User: The target is cytidine deaminase from the Terrabacteria group, possibly just one domain of it.

Target sequence: MTREELIEEAFKAMENSYAPYSNFHVGAAVLTKDGKVFWGANIENASFGATNCGERSAIFAAYSNGYRKETIEALAIVSDGDRIAAPCGICRQVLSELITGDTPIYLSNRKDEMDTCMNELLPYQFTTEDVCR

Starting binder: GYEYEKKMLYYMIDNYDMSTSNALIHATNLAERFGDYDLAEELKDEFNELHPDEDVDAKVAKYDDKPAYEVMLGLMFMMMYYQQ

The two are predicted to dock like this:
């Protein structure tokens, strides 16, 4: 499955979004090394803590089906906003635990695309300035 | 009153990139509800600069019949993806 095919899977998943509060729709698709694809879409809830990101839905689906970080090939995260959206702050922490730091993450809003990984989105290194304060 | 929603709106504006269409519309609706018409006009001016062919007042008015809490939730969910 190509990068472009996985992005299209994420846009198909986005059609299942439930976003009555933001009207901002996010879809995600997790590709496993054995060729399975798990969809996710954002599911909003009036209780803020119960809201689930599209990318979190997708990785949780892969884990619930027995996949683990070493068996995740790539992730696509897409949205219908004016600008490319990266994983939200909570989902950056979730993904940092559940996928390898160099696993490709493909971002798109149909107009623009960006490729990244968790090593770029949530770097764990601290600078000498942080230590010397 | 709207004391909690007001504090959340100003926090979101200070800490997040508000330059998307939906974010500007939600924030404008909230600013008008809070009586901060100077802020509402600033947000509409930014929307109009980015989207000159769209009717900002019509888009803002779509949220008038929703509780302010729901409009704030929508802004919060969206801004989770656009930290400054």
């Amino acid at each position: 499955m190509t990068r472009e095919e996985l992005i299209e899977e994420a846009f198909k998943a986005m059609e299942n979004s439930y976003a009555p509060y933001s009207n901002f729709h996010v879809g995600a698709a997790v590709l496993t090394k054995d060729g399975k694809v798990f969809w996710g879409a954002n599911i909003e809830n009036a209780s803020f803590g119960a809201t689930n990101c599209g990318e979190r839905s997708a990785i949780f689906a892969a884990y619930s089906n027995g996949y683990r970080k070493e068996t995740i090939e790539a992730l696509a995260i897409v949205s219908d906003g004016d600008r490319i959206a990266a994983p939200c702050g909570i989902c950056r922490q979730v993904l940092s635990e559940l996928i390898t730091g160099d696993t490709p993450i493909y971002l798109s809003n149909r107009k623009d695309e960006m490729d990244t990984c968790m090593n770029e989105l949530l770097p764990y290194q601290f600078t000498t300035e942080d230590v010397c304060r | 009153g709207y004391e909690y929603e007001k504090k959340m709106l100003y926090y979101m504006i200070d800490n997040y990139d508000m330059s998307t269409s939906n974010a500007l519309i939600h924030a404008t609706n909230l600013a008008e509800r809070f009586g901060d018409y100077d802020l509402a006009e600033e947000l509409k001016d930014e929307f109009n600069e980015l989207h000159p062919d769209e009717d900002v007042d019509a888009k803002v008015a779509k949220y008038d019949d929703k509780p302010a809490y729901e409009v704030m939730l929508g802004l919060m969910f969206m801004m989770m993806y656009y930290q400054q």

Advisor: All structures and binding effects here are predicted, and none is measured.

User: Any predicted binding penalty from E3Y+G74M+M80A in the binder? Glu3 has no lasting target contact, Gly74 grazes the target's Tyr21 and Ser22, and Met80 rests against its Phe48 and Cys88.

Advisor: Yes, a large one, and no reliable complex emerges. Alanine may give up useful nonpolar contact, or methionine may crowd the spot glycine occupies, but their effects can't be separated. The starting design remains the template.

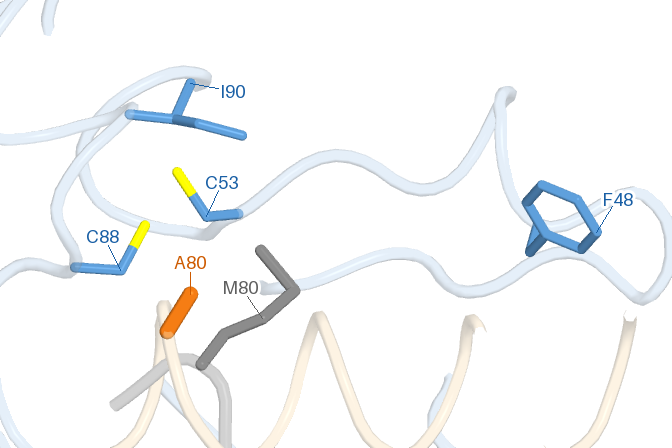
M80A beside target Phe48, Cys53, Cys88 and Ile90, with the old side chain gray, the new one orange and target residues blue. Dashes in these pictures mark polar contacts in a single prediction; only those that persist from model to model count as bonds in the text.

User: Binder Tyr82 lies against target Phe24, Arg83 and Ala85, and hydrogen-bonds to the Arg83 backbone. What would you anticipate from Y82F?

Advisor: Essentially no change in predicted binding, so the template stays. Phe82 keeps Phe24 and Ala85 but loses Arg83, and binder His51 loses its hydrogen bond to target Asp82. The hydroxyl seems dispensable.

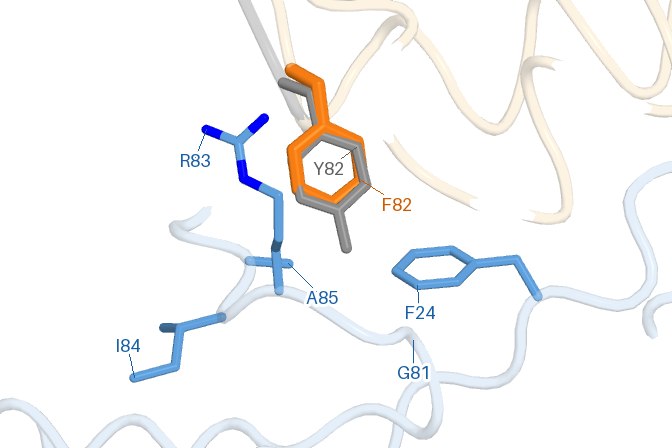
Y82F with target Phe24, Arg83 and Ala85.

User: What does H51F do to predicted affinity? His51 makes that bond to Asp82 from a binder loop.

Advisor: It leaves it about the same and isn't adopted. Phe51 leans on Asp82 instead, so packing may compensate for the missing bond.

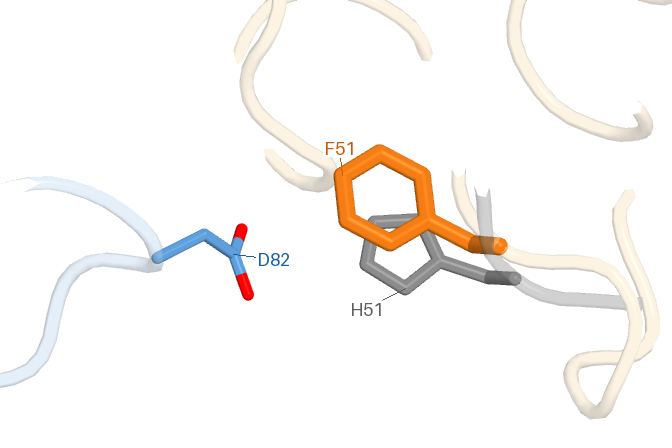
H51F with target Asp82.

User: Compared with the template, does S19D+G74Y+M76L improve modelled binding? Binder Ser19 brushes target Arg83, Gly74 sits near target Tyr21 and Ser22, and Met76 contacts target Phe48.

Advisor: No, modelled binding declines sharply, with no dependable pose, and the variant is dropped. A tyrosine ring may not fit in glycine's place, though either other substitution could contribute.

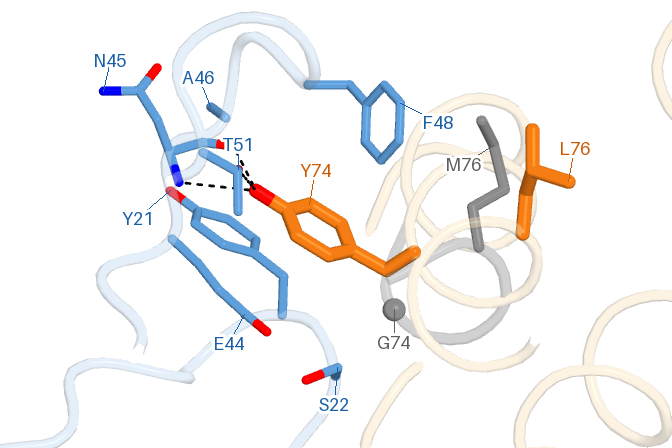
G74Y and M76L near target Tyr21, Ser22 and Phe48.

User: Tell me whether F77L affects predicted binding. Phe77, in the binder's fifth helix, nestles among target Tyr21, Glu44, Phe48 and Thr51.

Advisor: It doesn't appear to, so we keep the template. Leucine reaches the same residues, suggesting that this pocket takes hydrophobic bulk without requiring a ring.

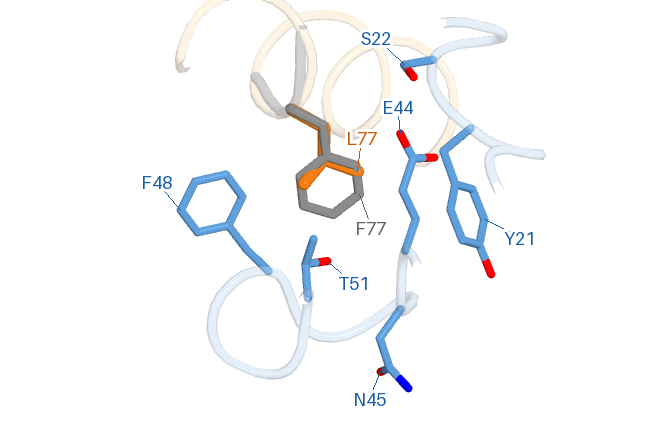
F77L among target Tyr21, Glu44, Phe48 and Thr51.

User: Is predicted binding impaired by H26F? His26, in the binder's second helix, hydrogen-bonds to the backbone of target Tyr21 and lies against target Ser22.

Advisor: Not at all; it's greatly enhanced, and this becomes the template. Phe26 gives up the bond but stays on Ser22. Binder Asn22 gains a hydrogen bond to the Ser22 backbone, while binder Tyr81 trades packing on target Val26, Ala85 and Cys88 for hydrogen bonds to Asn42 and Glu44. A flat, nonpolar ring may seat the binder so that these polar groups line up.

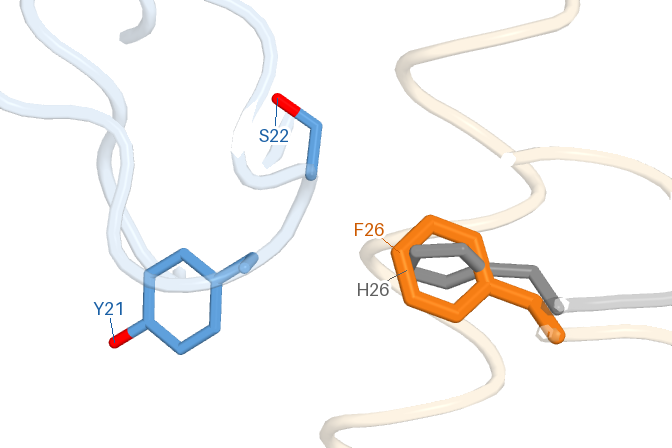
H26F with target Tyr21 and Ser22.

User: Any predicted penalty from D17N+E70Q+G74T? Binder Asp17 forms a salt bridge with target Arg83, Glu70 rests on target Tyr21, and Gly74 skims Tyr21 and Ser22.

Advisor: Yes, a heavy one, with no credible complex, so the template stands. Asparagine lacks the charge for a salt bridge, and branched threonine may crowd the target, but neither is tested alone.

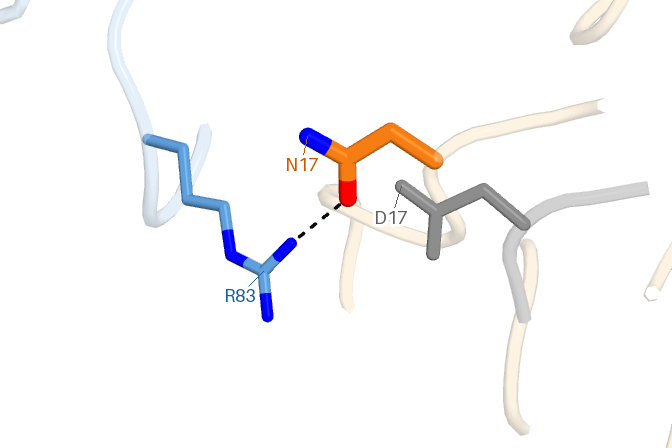
D17N with target Arg83.

User: What would you anticipate from D17E+F26L+F77N? Binder Asp17 pairs with target Arg83, Phe26 covers target Ser22, and Phe77 fills the pocket by target Phe48.

Advisor: A steep predicted decline, so none carries forward. Glu17 keeps the charge yet finds no stable partner, and Leu26 only grazes target Tyr21 and Ser22. Asn77 hydrogen-bonds to target Thr51 but loses Tyr21, and binder Tyr81 loses its bonds to Asn42 and Glu44. Any of these losses could matter.

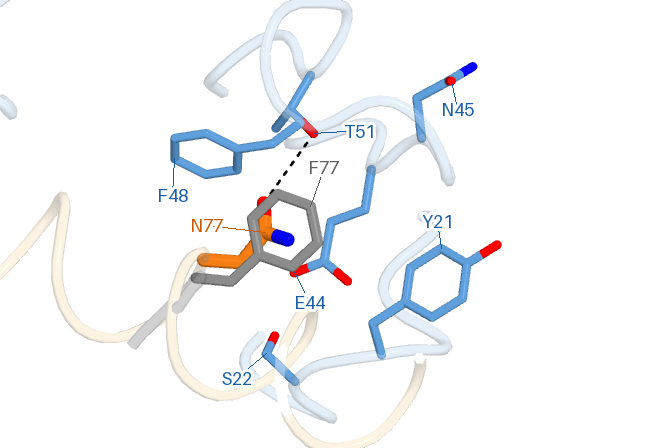
F77N among target Tyr21, Glu44, Phe48 and Thr51.

User: What does Y63R do to predicted affinity? Tyr63, in the binder's fourth helix, makes only glancing contact with target Asn23.

Advisor: It reduces it, so Tyr63 stays. Arg63 holds no target contact, while binder Gln83 gains a backbone hydrogen bond with target Gly89. These contacts don't explain the decline.

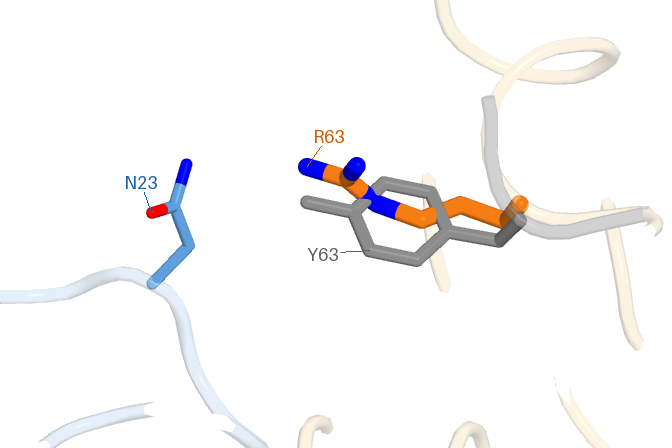
Y63R with target Asn23.

User: Does S19W+G74L+Q83W improve on the template's modelled binding? Binder Ser19 now hydrogen-bonds to target Arg83, Gly74 lies close to target Tyr21 and Ser22, and Gln83 brushes target Cys88 and Gly89.

Advisor: No, modelled binding falls severely and the pose is unresolved, so this is set aside. Every substitution adds bulk, making crowding plausible, although its source is unclear.

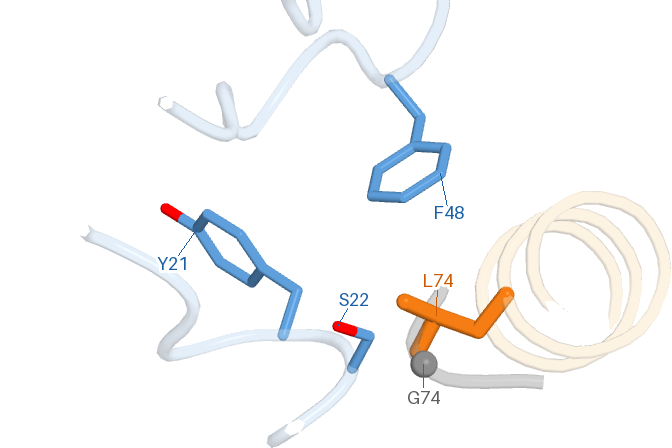
G74L near target Tyr21, Ser22 and Phe48.

User: Tell me whether M80K+Y82W+Q83I affects predicted binding. Binder Met80 touches target Phe48, Tyr82 sits against target Phe24, Arg83 and Ala85, and Gln83 is just within reach of target Cys88 and Gly89.

Advisor: It seems to: predicted binding weakens greatly, without a trustworthy pose. Lysine may put a charge against a nonpolar surface, or tryptophan may outgrow tyrosine's space. The template is unchanged.

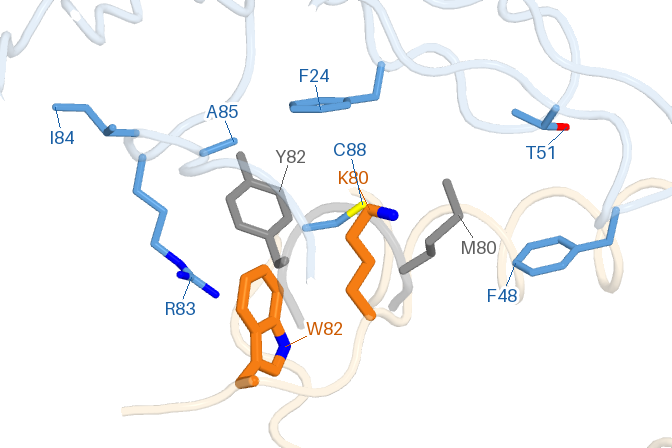
Y82W and M80K, laid onto the earlier design's pose, near target Phe24, Phe48, Arg83 and Ala85.

User: Is predicted binding impaired by H51Q+G74P+Y81H? Binder His51 bonds to target Asp82, Gly74 borders target Tyr21 and Ser22, and Tyr81 contacts target Phe24 while bonding to Asn42 and Glu44.

Advisor: Yes, badly, and no convincing complex forms, so the template holds. Proline tends to disrupt a helix, and histidine may be too short to reach Tyr81's partners. The blame can't be assigned to just one.

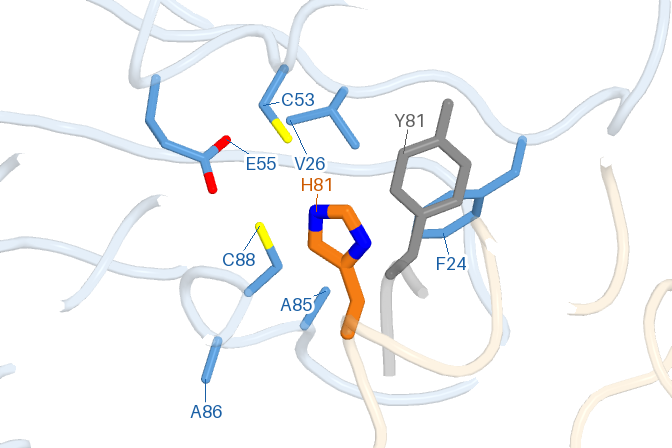
Y81H near target Phe24, Val26, Cys53 and Cys88.

User: Any predicted penalty from F26L alone? The binder's Phe26 rests on target Ser22.

Advisor: Yes, a large one, so Phe26 stays. Leu26 scarcely reaches target Tyr21 and Ser22. Binder Ser21 gains a hydrogen bond to target Asp82, but binder Tyr81 again loses Asn42 and Glu44. Hydrophobicity alone seems insufficient without the ring's shape, and this substitution could account for much of the decline with D17E+F26L+F77N.

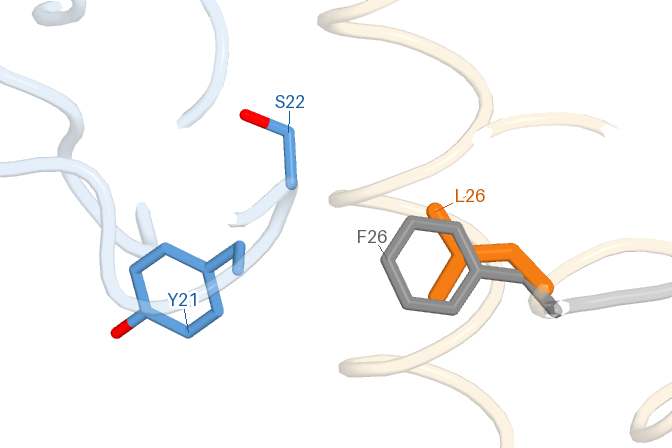
F26L with target Tyr21 and Ser22.

User: What would you anticipate from H51F+F77L+Y82F? Binder His51 bonds to and leans on target Asp82, Phe77 occupies the pocket by target Phe48, and Tyr82 meets target Phe24, Ala85 and the Arg83 backbone.

Advisor: A predicted improvement, making this the template. Phe51 rests on Asp82, Leu77 keeps the pocket contacts, and Phe82 lies against Phe24, Arg83 and Ala85. Binder Leu73 also picks up target Phe48, Gln83 makes a backbone bond with target Gly89, and Gln84 reaches target Arg92.

Each substitution is about neutral alone in the starting design. Together, and alongside Phe26, they may let the fifth helix settle more closely, but none can be credited individually.

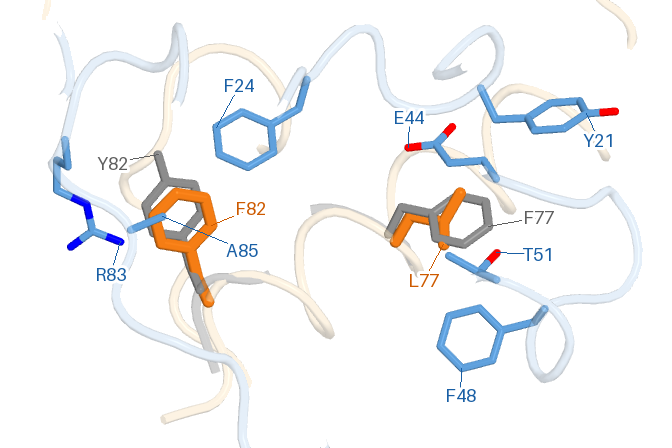
F77L and Y82F near target Tyr21, Phe24, Phe48 and Arg83.

User: What does T20Y+S21D+Y81L do to predicted affinity? Binder Thr20 skims target Asp82 and Arg83, Ser21 bonds through its backbone to Asp82, and Tyr81 contacts target Phe24 and bonds to Asn42 and Glu44.

Advisor: It reduces it drastically, leaving no reliable pose, and the variant is discarded. Leucine can't make tyrosine's side-chain hydrogen bonds, and Asp21 may repel the target's Asp82, though neither cause is isolated.

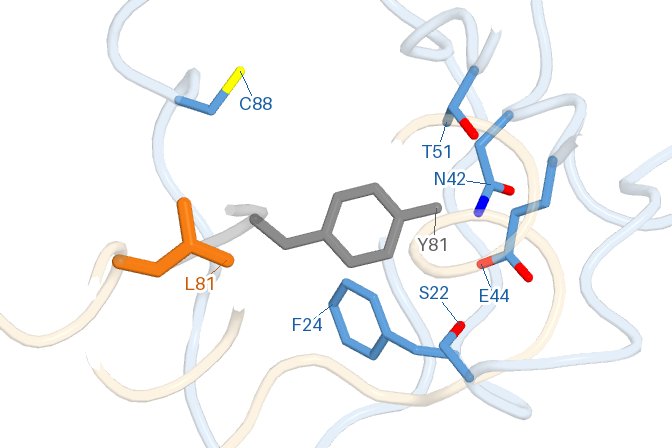
Y81L, laid onto the earlier design's pose, near target Phe24, Asn42 and Glu44.

User: Compared with the template, does G74S+L77I+F82E improve modelled binding? Binder Gly74 grazes target Tyr21 and Ser22, Leu77 touches target Tyr21, Glu44, Phe48 and Thr51, and Phe82 covers target Phe24, Arg83 and Ala85.

Advisor: No, modelled binding declines greatly, and the template stays. Ser74 fits against Tyr21 and hydrogen-bonds to its backbone, but Ile77 loses Thr51, Glu82 holds no target contact, and binder Met78 leaves Ser22. Swapping the ring at 82 for a charge is a plausible cause, though the others may share it.

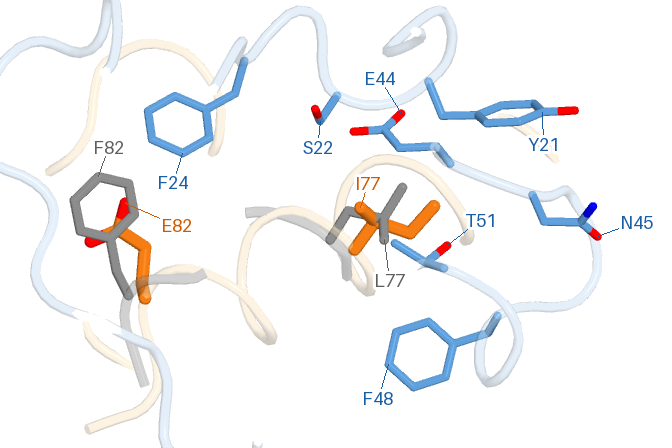
L77I and F82E near target Tyr21, Phe24, Phe48 and Thr51.

User: Tell me whether F26Y+M76Y+L77N affects predicted binding. Binder Phe26 lies on target Ser22, Met76 on target Phe48, and Leu77 in the adjoining pocket.

Advisor: It seems to: predicted binding weakens sharply, so this isn't kept. Tyr26 bonds to the backbone of target Tyr21 and Ser22, but binder Asn22 loses its bonds to target Ser22 and Asn23. Tyr76 stays on Phe48, while Asn77 bonds to target Thr51 and loses Tyr21 and Phe48. The new hydrogen bonds probably fail to repay the lost contacts.

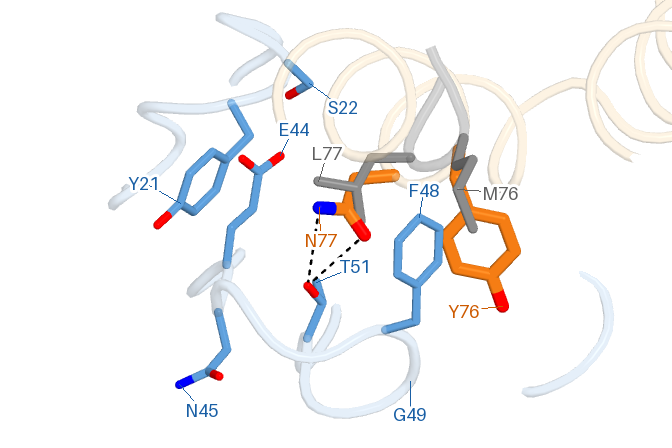
L77N and M76Y near target Tyr21, Phe48 and Thr51.

User: Which design comes out best, and what does this target want?

Advisor: The best carries H26F+H51F+F77L+Y82F. It is predicted to bind far better than the start, with a confidently modelled interface.

Final binder: GYEYEKKMLYYMIDNYDMSTSNALIFATNLAERFGDYDLAEELKDEFNELFPDEDVDAKVAKYDDKPAYEVMLGLMLMMMYFQQ

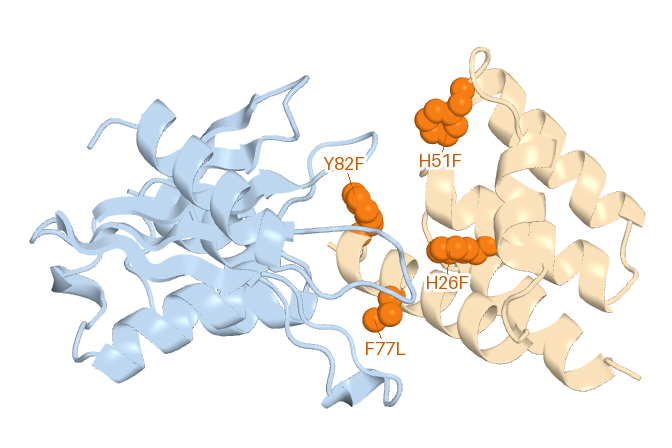
The whole final complex, with the target pale blue, the binder pale orange and side chains that differ from the start as orange spheres.

The predictions favor a largely hydrophobic face on the binder's fifth helix. Leu73, Met76, Leu77 and Met80 gather around target Phe48, with Leu73 and Leu77 also meeting Tyr21, while Met78, Tyr81 and Phe82 cover target Phe24. Position 77 accepts leucine or phenylalanine, and 82 accepts phenylalanine or tyrosine.

The clearest single preference is phenylalanine at binder position 26, against target Ser22, where histidine and leucine both fare much worse. Phenylalanine also suits 51, beside target Asp82. The favored design's polar contacts join binder Tyr81 to target Asn42 and Glu44, Asp17 and Ser19 to target Arg83, and Asn22 to the backbone of target Ser22 and Asn23.

The predictions argue against arginine in place of binder Tyr63. They also discourage replacing Gly74 or Tyr81, or putting asparagine at 77 or a charge at 80 or 82, though these warnings rest only on variants with several substitutions. Extra hydrogen bonds appear to be a poor trade for well-fitted nonpolar packing.